Mutating an antibody Fv against a Chryseobacterium DUF1508 domain-containing protein

The starting design is an antibody Fv that sits across strands and neighbouring loops of a DUF1508 domain-containing protein from Chryseobacterium. A prediction model supplies every structure and binding outcome here, and none is measured.

Target sequence: MAKYIIRKSFDGKYWWVLIAPNGDNLLTSDAYTSKEGCLNGVQTSKESLKDSNFKMLMTARKYEPYFTQIADNYQILARSEIYPAAYARDAATDTVKNYAADAVIEDLS

Starting Fv: VH: EVKLLESGGGLVQPGGSLKLSCAASGFTSKFFTMNWVRQAPGKGLEWIGEINKDGTEINYTPSLKDKFIISRDNAKNTLYLQMIKVRSEDTALYYCVRLLDMVQAFDSWGQGTLVTVSA VL: QAVVTQESALTTSPGETVTLTCRSSTGAVTEYQNANWVQEKPDHLFTGLIGGTDFRLPGVPARFSGSLIGDKAALTITGAQTEDEAIYFCALSTEEADVFGGGTKLTVL

The predicted pose of the binder on its target:
Amino acid sequence: MAKYIIRKSFDGKYWWVLIAPNGDNLLTSDAYTSKEGCLNGVQTSKESLKDSNFKMLMTARKYEPYFTQIADNYQILARSEIYPAAYARDAATDTVKNYAADAVIEDLS
Amino acid sequence: EVKLLESGGGLVQPGGSLKLSCAASGFTSKFFTMNWVRQAPGKGLEWIGEINKDGTEINYTPSLKDKFIISRDNAKNTLYLQMIKVRSEDTALYYCVRLLDMVQAFDSWGQGTLVTVSA
Amino acid sequence: QAVVTQESALTTSPGETVTLTCRSSTGAVTEYQNANWVQEKPDHLFTGLIGGTDFRLPGVPARFSGSLIGDKAALTITGAQTEDEAIYFCALSTEEADVFGGGTKLTVL
Repeated sequence: MAKYIIRKSFDGKYWWVLIAPNGDNLLTSDAYTSKEGCLNGVQTSKESLKDSNFKMLMTARKYEPYFTQIADNYQILARSEIYPAAYARDAATDTVKNYAADAVIEDLS
Repeated sequence: EVKLLESGGGLVQPGGSLKLSCAASGFTSKFFTMNWVRQAPGKGLEWIGEINKDGTEINYTPSLKDKFIISRDNAKNTLYLQMIKVRSEDTALYYCVRLLDMVQAFDSWGQGTLVTVSA
Repeated sequence: QAVVTQESALTTSPGETVTLTCRSSTGAVTEYQNANWVQEKPDHLFTGLIGGTDFRLPGVPARFSGSLIGDKAALTITGAQTEDEAIYFCALSTEEADVFGGGTKLTVL
């Protein structure tokens, strides 16, 4: 079972992470000023699961594969971890598409 | 609203030095790679360099490496460009530019600060 | 160091489709170069348009699109408007630096 985890930083801001069934971190959001905004971000992430909602990228200097989840209105939702190869990055997007819609929300804030 | 405000430009003699500042507002700069870019009169854009989120990696255009020092003070939300032994060809508008790392985009540009090197 | 080459000037008319190109001296432009497109309007007003080759930034009109065409990065304006008259710069990432092209002056008559 995949899960969204809501966390609160020491500066009082909220963020979420999406954890795969195997425990891997799939997505980490940017910071939100409120828990309500963070939970709305989770809901948008659960609704942004088409191929067009994922941008496949490389870091500039080191060419390290990652991806970014983007809402239909071009809101940038979250960034993935760095992967050792493009195929591993691509497989991680499939895991998000397959599991995020039904992922439970665990509020650890 | 994201805003970048450069300052510290002005008239400087050849061989002099100058330190430019970029005050960021509307976002927390420590989450972004920041860049300096310049435009000489009547010329195009020249990327000077970048500094990563925590200041541990700084890259420069190779031909400019010994002319500039980029630094940042994340507690002050401020980016700096130290200019060393300036020459007349360093006359330009100097821009502070945010990289939106999540999509590799130069999304926000300041209005620039003019440095004029004149004997 | 790579040299990035753009058309120096292009002329189009309102309603027409125009494509600006961006070539690297070191070889084909691919997703690894994270092509960027930036618009310069009078009084040195710079606005980011496209990053990561094809990601249109929020607030940029939908008529702007980025792509790879052959060995080049491309900015396409579908249905050009008179306010699109500007200078357009591309930037390409290398392992050491980002490199701007010389800029394309687009005239809309």

H: and L: mark heavy and light chain residues, and unprefixed residues belong to the target. Numbering is sequential along each chain and follows no antibody scheme.

CDR-H3 lies against Tyr66, Thr68, Ile76, Ala78 and Arg79. CDR-L1 and CDR-L3 cover the stretch from Met58 to Tyr63, where Arg61 forms salt bridges with H:Glu50 and L:Asp98, while CDR-L2 meets Lys55, Ile70, Tyr74 and Ile76. Each candidate is compared with the parent sequence, meaning the best design so far.

With valine in place of L:Thr94, predicted affinity falls below the parent's. The CDR-L3 backbone hydrogen bonds from positions 94 and 97 to Arg61 disappear, as does L:Glu95 packing on Tyr63, although L:Ser93 gains bonds to Ala60 and Arg61. Valine has threonine's shape without its hydroxyl, so the swap may alter how the loop sits.

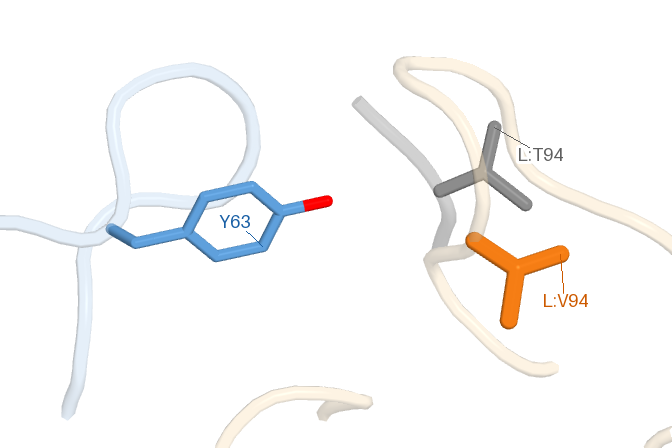
Valine in place of L:Thr94 near Tyr63, with the old side chain gray, the new one orange and target residues blue. These views use one predicted model apiece and draw its polar contacts as dashes; only those that persist from model to model count as bonds in the text.

The next candidate has glutamate in place of H:Met102, alanine in place of H:Gln104 and methionine in place of L:Thr94, and is predicted to bind worse than the parent. Glutamate gives up packing on Ala78 and Arg79 and brings a negative charge near Asp30. Alanine loses the hydrogen bond to Tyr66, while L:Met94 keeps the backbone bond to Arg61. Either heavy chain mutation could be costly.

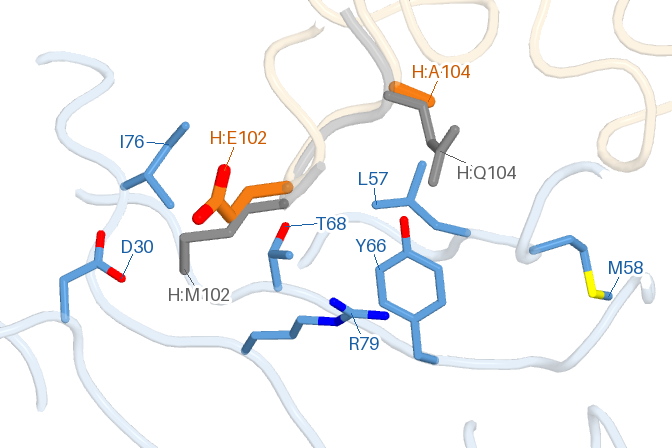
Glutamate in place of H:Met102 and alanine in place of H:Gln104, with Asp30, Tyr66, Thr68, Ile76 and Arg79.

Isoleucine in place of L:Tyr32 improves predicted affinity and becomes part of the parent sequence. This CDR-L1 residue still packs on Tyr63 but no longer on Met58, and L:Arg56 loses its hydrogen bond to Tyr74. Those losses do not explain a gain, though a compact hydrophobic side chain may simply fit better beside Tyr63.

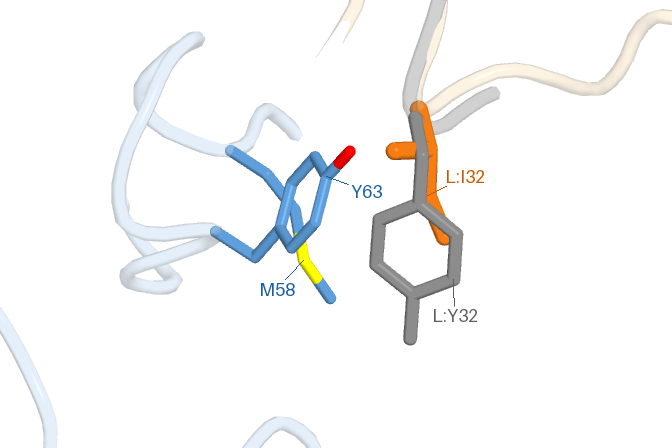
Isoleucine in place of L:Tyr32, with Met58 and Tyr63.

Tyrosine in place of H:Leu100, together with isoleucine in place of L:Thr94, is expected to make binding much weaker. The tyrosine keeps the Ile76 packing and adds a hydrogen bond to Asp30. Isoleucine, however, repeats the valine pattern: positions 94 and 97 lose their backbone bonds to Arg61, and other loop residues bond to it instead. That casts suspicion on a branched hydrophobe at 94 without clearing the tyrosine.

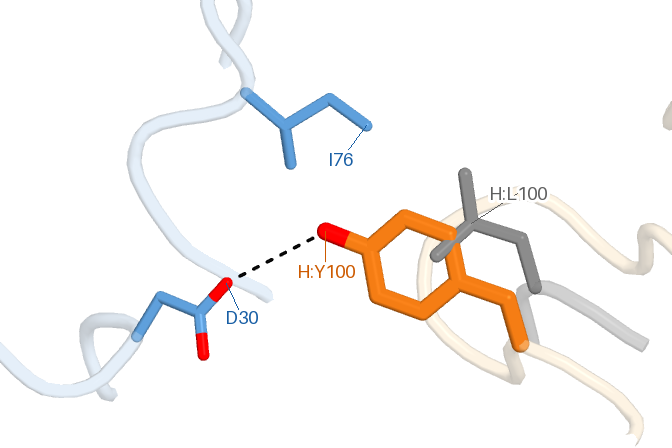
Tyrosine in place of H:Leu100, with Asp30 and Ile76.

With lysine in place of L:Gly52 and tryptophan in place of L:Ala97, predicted affinity lies far below the parent's. The original small residues make backbone hydrogen bonds to Lys55 and Arg61 respectively. The candidate has no reliable placement on the target, so crowding at these close approaches, or repulsion from Lys55, is only a guess.

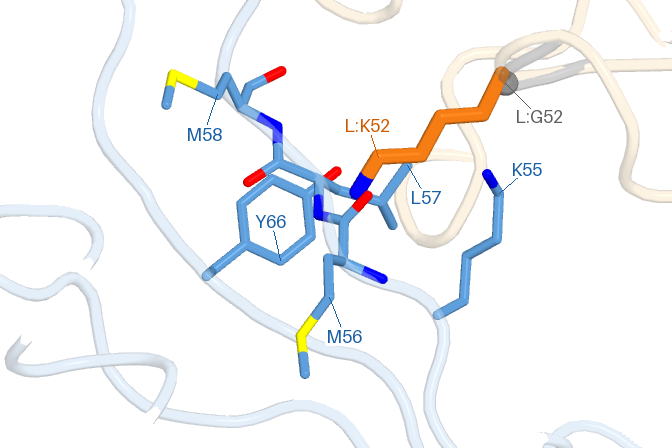
Lysine in place of L:Gly52, laid onto the parent's pose, with Lys55, Leu57, Met58 and Tyr66.

A candidate with arginine in place of H:Met102, threonine in place of H:Gln104 and aspartate in place of L:Ser93 binds far worse than the parent in the prediction. Its position on the target is also uncertain. Arginine would put a positive charge where methionine packs on Ile76, Ala78 and Arg79, and threonine may be too short to reach Tyr66. The original serine only grazes Ala60 and Arg61.

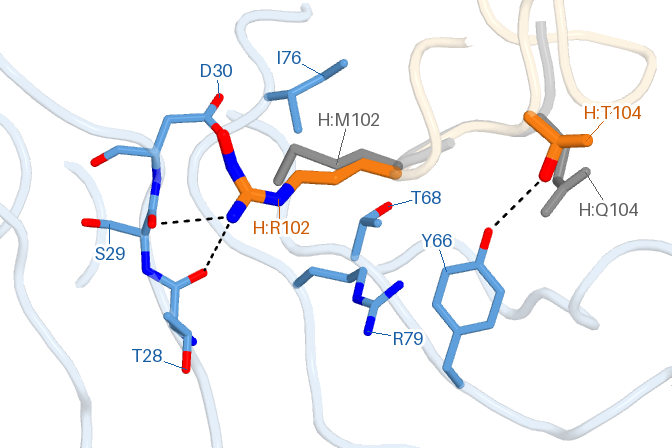
Arginine in place of H:Met102 and threonine in place of H:Gln104, with Asp30, Tyr66, Thr68, Ile76 and Arg79.

For aspartate in place of L:Ile32 and glycine in place of both L:Ser93 and L:Glu95, computed affinity is greatly diminished. Positions 32 and 95 go from packing on Tyr63 to merely brushing it, and L:Thr94 loses its backbone bond to Arg61. Leaving the aromatic ring uncovered probably hurts, and the glycines may also loosen CDR-L3.

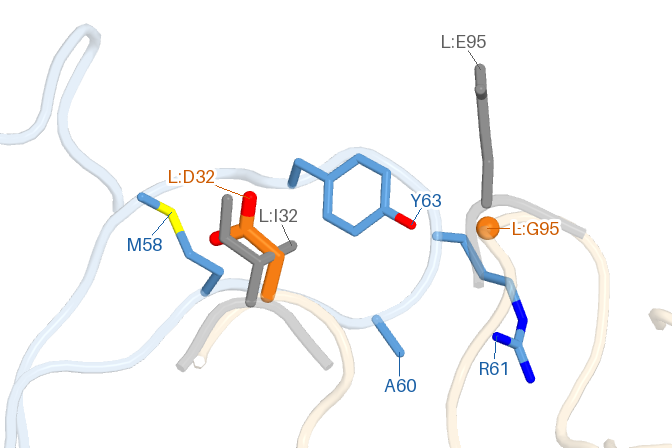
Glycine in place of L:Glu95 and aspartate in place of L:Ile32, with Met58, Ala60, Arg61 and Tyr63.

Lysine in place of H:Asn59 is expected to weaken binding. The CDR-H2 asparagine touches Arg61 only lightly, and lysine makes no lasting contact. So little is lost that charge is a plausible cause, since lysine adds a cation near an arginine held by acidic residues.

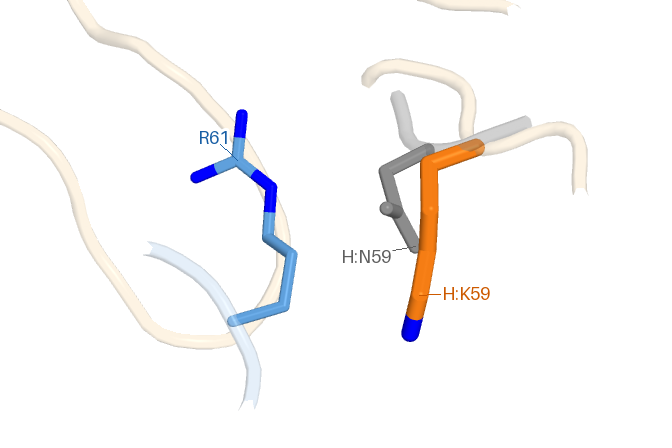
Lysine in place of H:Asn59, with Arg61.

After alanine in place of H:Glu57, leucine in place of H:Met102 and methionine in place of L:Phe55, modelled affinity is lower than the parent's. Alanine removes a salt bridge with Lys62. Leucine packs on Thr68, Ile76 and Arg79 but loses the Ala78 contact and the backbone bond to Thr68. Both L:Met55 and H:Leu100 come away from Ile76. Any of these losses could contribute.

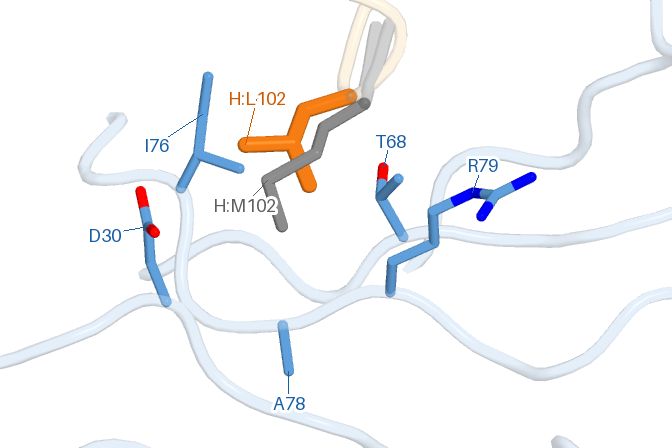
Leucine in place of H:Met102, with Asp30, Thr68, Ile76, Ala78 and Arg79.

The candidate with threonine in place of L:Asp54 is predicted to bind worse than its parent. A CDR-L2 salt bridge with Lys55 becomes an ordinary hydrogen bond. As this is the only mutation, it suggests that Lys55 prefers a charged partner to a merely polar one.

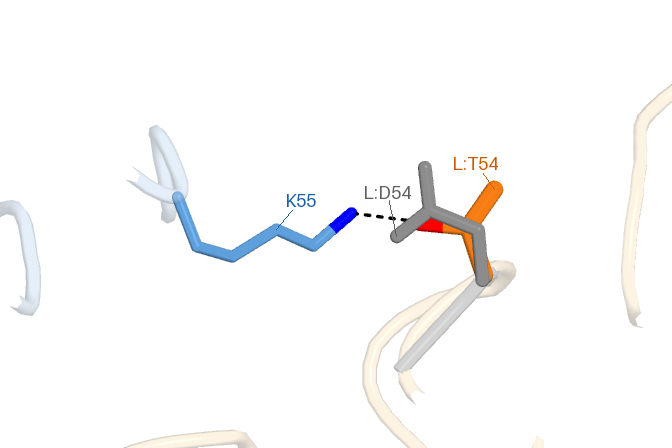
Threonine in place of L:Asp54, with Lys55.

With aspartate in place of H:Leu100, predicted affinity is roughly retained, and the parent stays unchanged. Packing on Ile76 fades to a light touch, while neighbouring H:Asp101 gains a salt bridge with Arg79. The changes may offset each other, or the leucine may contribute little.

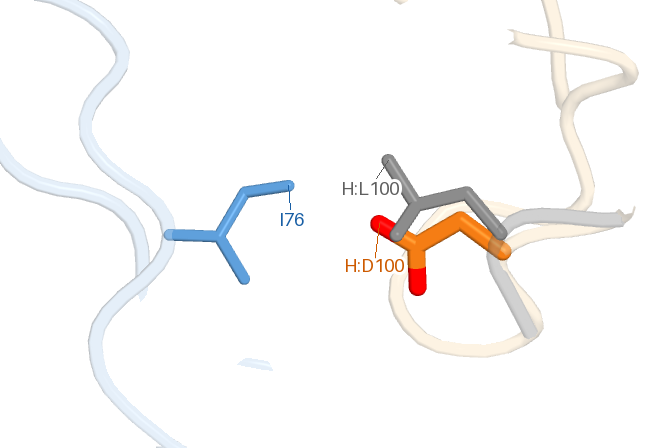
Aspartate in place of H:Leu100, with Ile76.

Glycine in place of L:Ser93 plus arginine in place of L:Glu95 is expected to strengthen binding, and both are carried forward. Arginine keeps the packing on Tyr63 and adds a hydrogen bond to the Arg61 backbone. Its long side chain can lie along a ring while its tip donates a bond. Glycine, like the serine, makes only glancing contact, and its share of the gain is unknown.

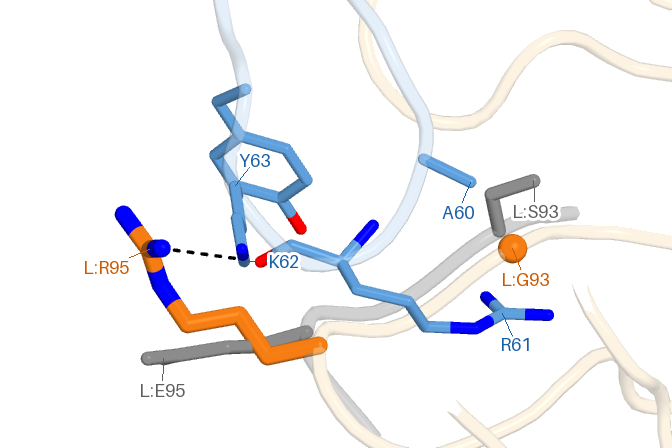
Arginine in place of L:Glu95 and glycine in place of L:Ser93, with Ala60, Arg61, Lys62 and Tyr63.

With aspartate in place of H:Asn52, leucine in place of H:Asp101 and phenylalanine in place of H:Met102, predicted affinity rises above the parent's, and all three are kept. Phenylalanine preserves methionine's contacts and adds packing on Asp30 and Thr68. Leucine keeps the backbone bond to Tyr66, and position 52 has no stable contact before or after.

CDR-H1 also engages: H:Ser29 makes a backbone bond to Asp30, H:Lys30 packs on Trp15 and H:Phe31 on Thr28. Meanwhile H:Lys53 is no longer close to the like-charged Arg79, and H:Leu100 eases off Ile76. The wider footprint may explain the gain, but no single mutation can claim it.

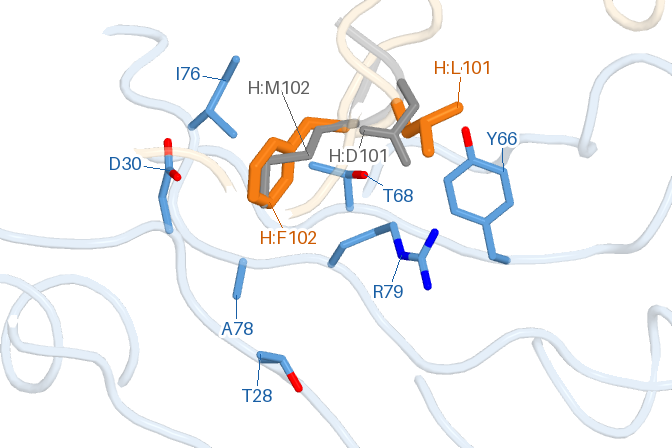
Phenylalanine in place of H:Met102 and leucine in place of H:Asp101, with Thr28, Asp30, Tyr66, Thr68, Ile76 and Arg79.

A candidate carrying threonine in place of H:Lys30, aspartate in place of H:Leu101 and aspartate in place of L:Ile32 is modelled as binding worse than the parent. H:Asp101 forms a salt bridge with Arg79, and L:Asp32 still packs on Tyr63. However, threonine loses Trp15, and the CDR-H1 contacts with Thr28 and Asp30 go too, which may outweigh the new ion pair.

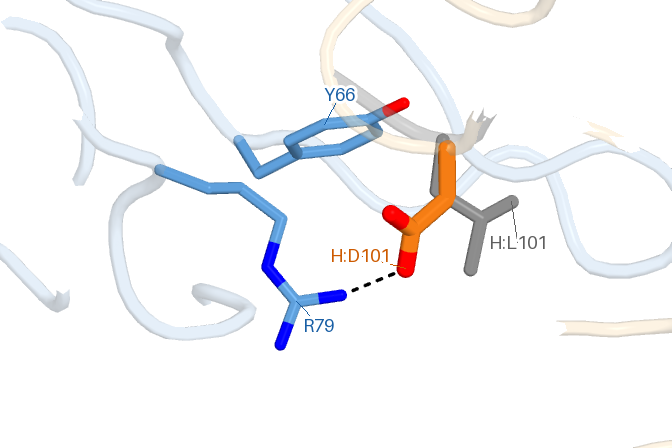
Aspartate in place of H:Leu101, with Tyr66 and Arg79.

For glutamine in place of H:Leu100, leucine in place of L:Phe55 and asparagine in place of L:Thr94, computed affinity drops sharply. L:Leu55 keeps Lys55 but loses Ile70 and Ile76, suggesting that the aromatic ring is needed to span this patch. Glutamine loses a faint Ile76 contact, and asparagine keeps the backbone bond to Arg61. CDR-H1 also lets go of Trp15, Thr28 and Asp30, and new contacts from H:Phe102 and H:Gln104 apparently cannot compensate.

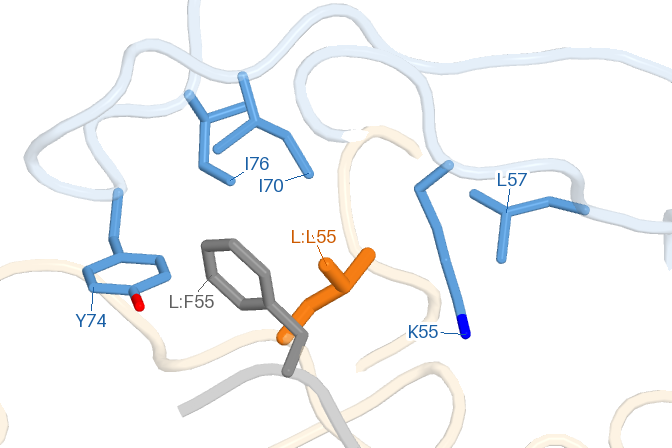
Leucine in place of L:Phe55, with Lys55, Ile70, Tyr74 and Ile76.

Threonine in place of H:Phe31, with histidine in place of L:Ala97, is expected to weaken binding greatly. Threonine loses the ring's packing on Thr28 and Arg79, and H:Lys30 leaves Trp15. Histidine retains the backbone bond to Arg61. The contacts point toward the missing phenylalanine, though the extra bulk at 97 may matter too.

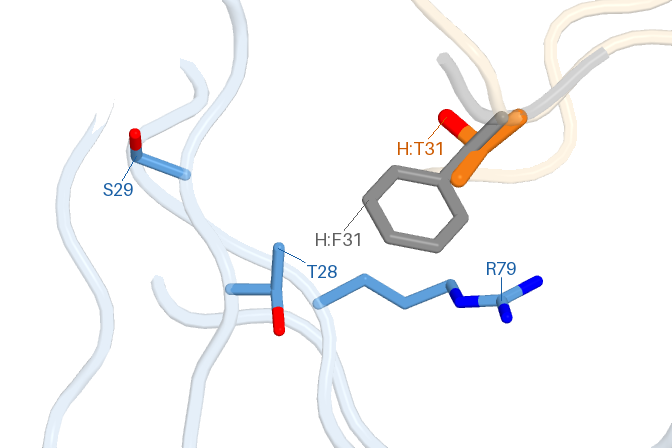
Threonine in place of H:Phe31, with Thr28, Ser29 and Arg79.

With tyrosine in place of L:Arg95, predicted affinity stands far below the parent's. Tyrosine still packs on Tyr63 but loses the hydrogen bond to the Arg61 backbone, and across the interface CDR-H1 loses Asp30 and Trp15. This single mutation suggests that packing alone cannot replace the arginine, which may help set the angle of the whole Fv.

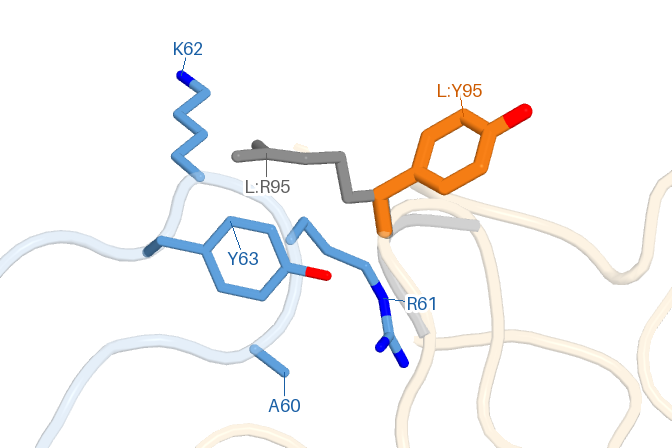
Tyrosine in place of L:Arg95, with Ala60, Arg61, Lys62 and Tyr63.

The best design overall therefore carries H:Asp52, H:Leu101, H:Phe102, L:Ile32, L:Gly93 and L:Arg95. It is predicted to bind far better than the starting design, with a confidently modelled interface.

Final Fv: VH: EVKLLESGGGLVQPGGSLKLSCAASGFTSKFFTMNWVRQAPGKGLEWIGEIDKDGTEINYTPSLKDKFIISRDNAKNTLYLQMIKVRSEDTALYYCVRLLLFVQAFDSWGQGTLVTVSA VL: QAVVTQESALTTSPGETVTLTCRSSTGAVTEIQNANWVQEKPDHLFTGLIGGTDFRLPGVPARFSGSLIGDKAALTITGAQTEDEAIYFCALGTREADVFGGGTKLTVL

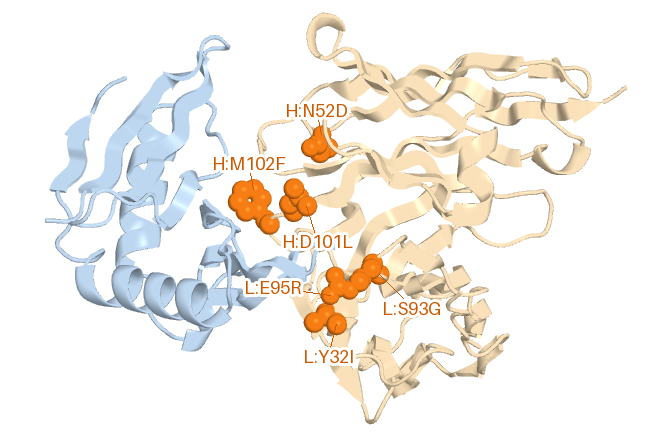
The final complex, with the target pale blue, the Fv pale orange and side chains that differ from the start as orange spheres.

Against this target, the predictions favor large nonpolar side chains on the strand surface: H:Phe102 over Thr68, Ile76, Ala78 and Arg79, L:Phe55 across Ile70 and Ile76, and H:Phe31 on Thr28 and Arg79, with H:Lys30 reaching Trp15. Much of that evidence comes from combined mutations. Around Tyr63 they favor compact, hydrophobic L:Ile32 and the long hydrogen bond donor L:Arg95. Lys55 prefers an acid at L:54, and the best design keeps H:Glu50 and L:Asp98 on Arg61, H:Gln104 on Tyr66 and L:Thr94 in the loop whose backbone holds Arg61.

The predictions argue against valine at L:94, lysine at H:59, threonine at L:54 and tyrosine at L:95. More tentatively, they also advise against isoleucine at L:94, charge at H:102 or L:32, shorter side chains at H:104, and bulk at L:52 or L:97.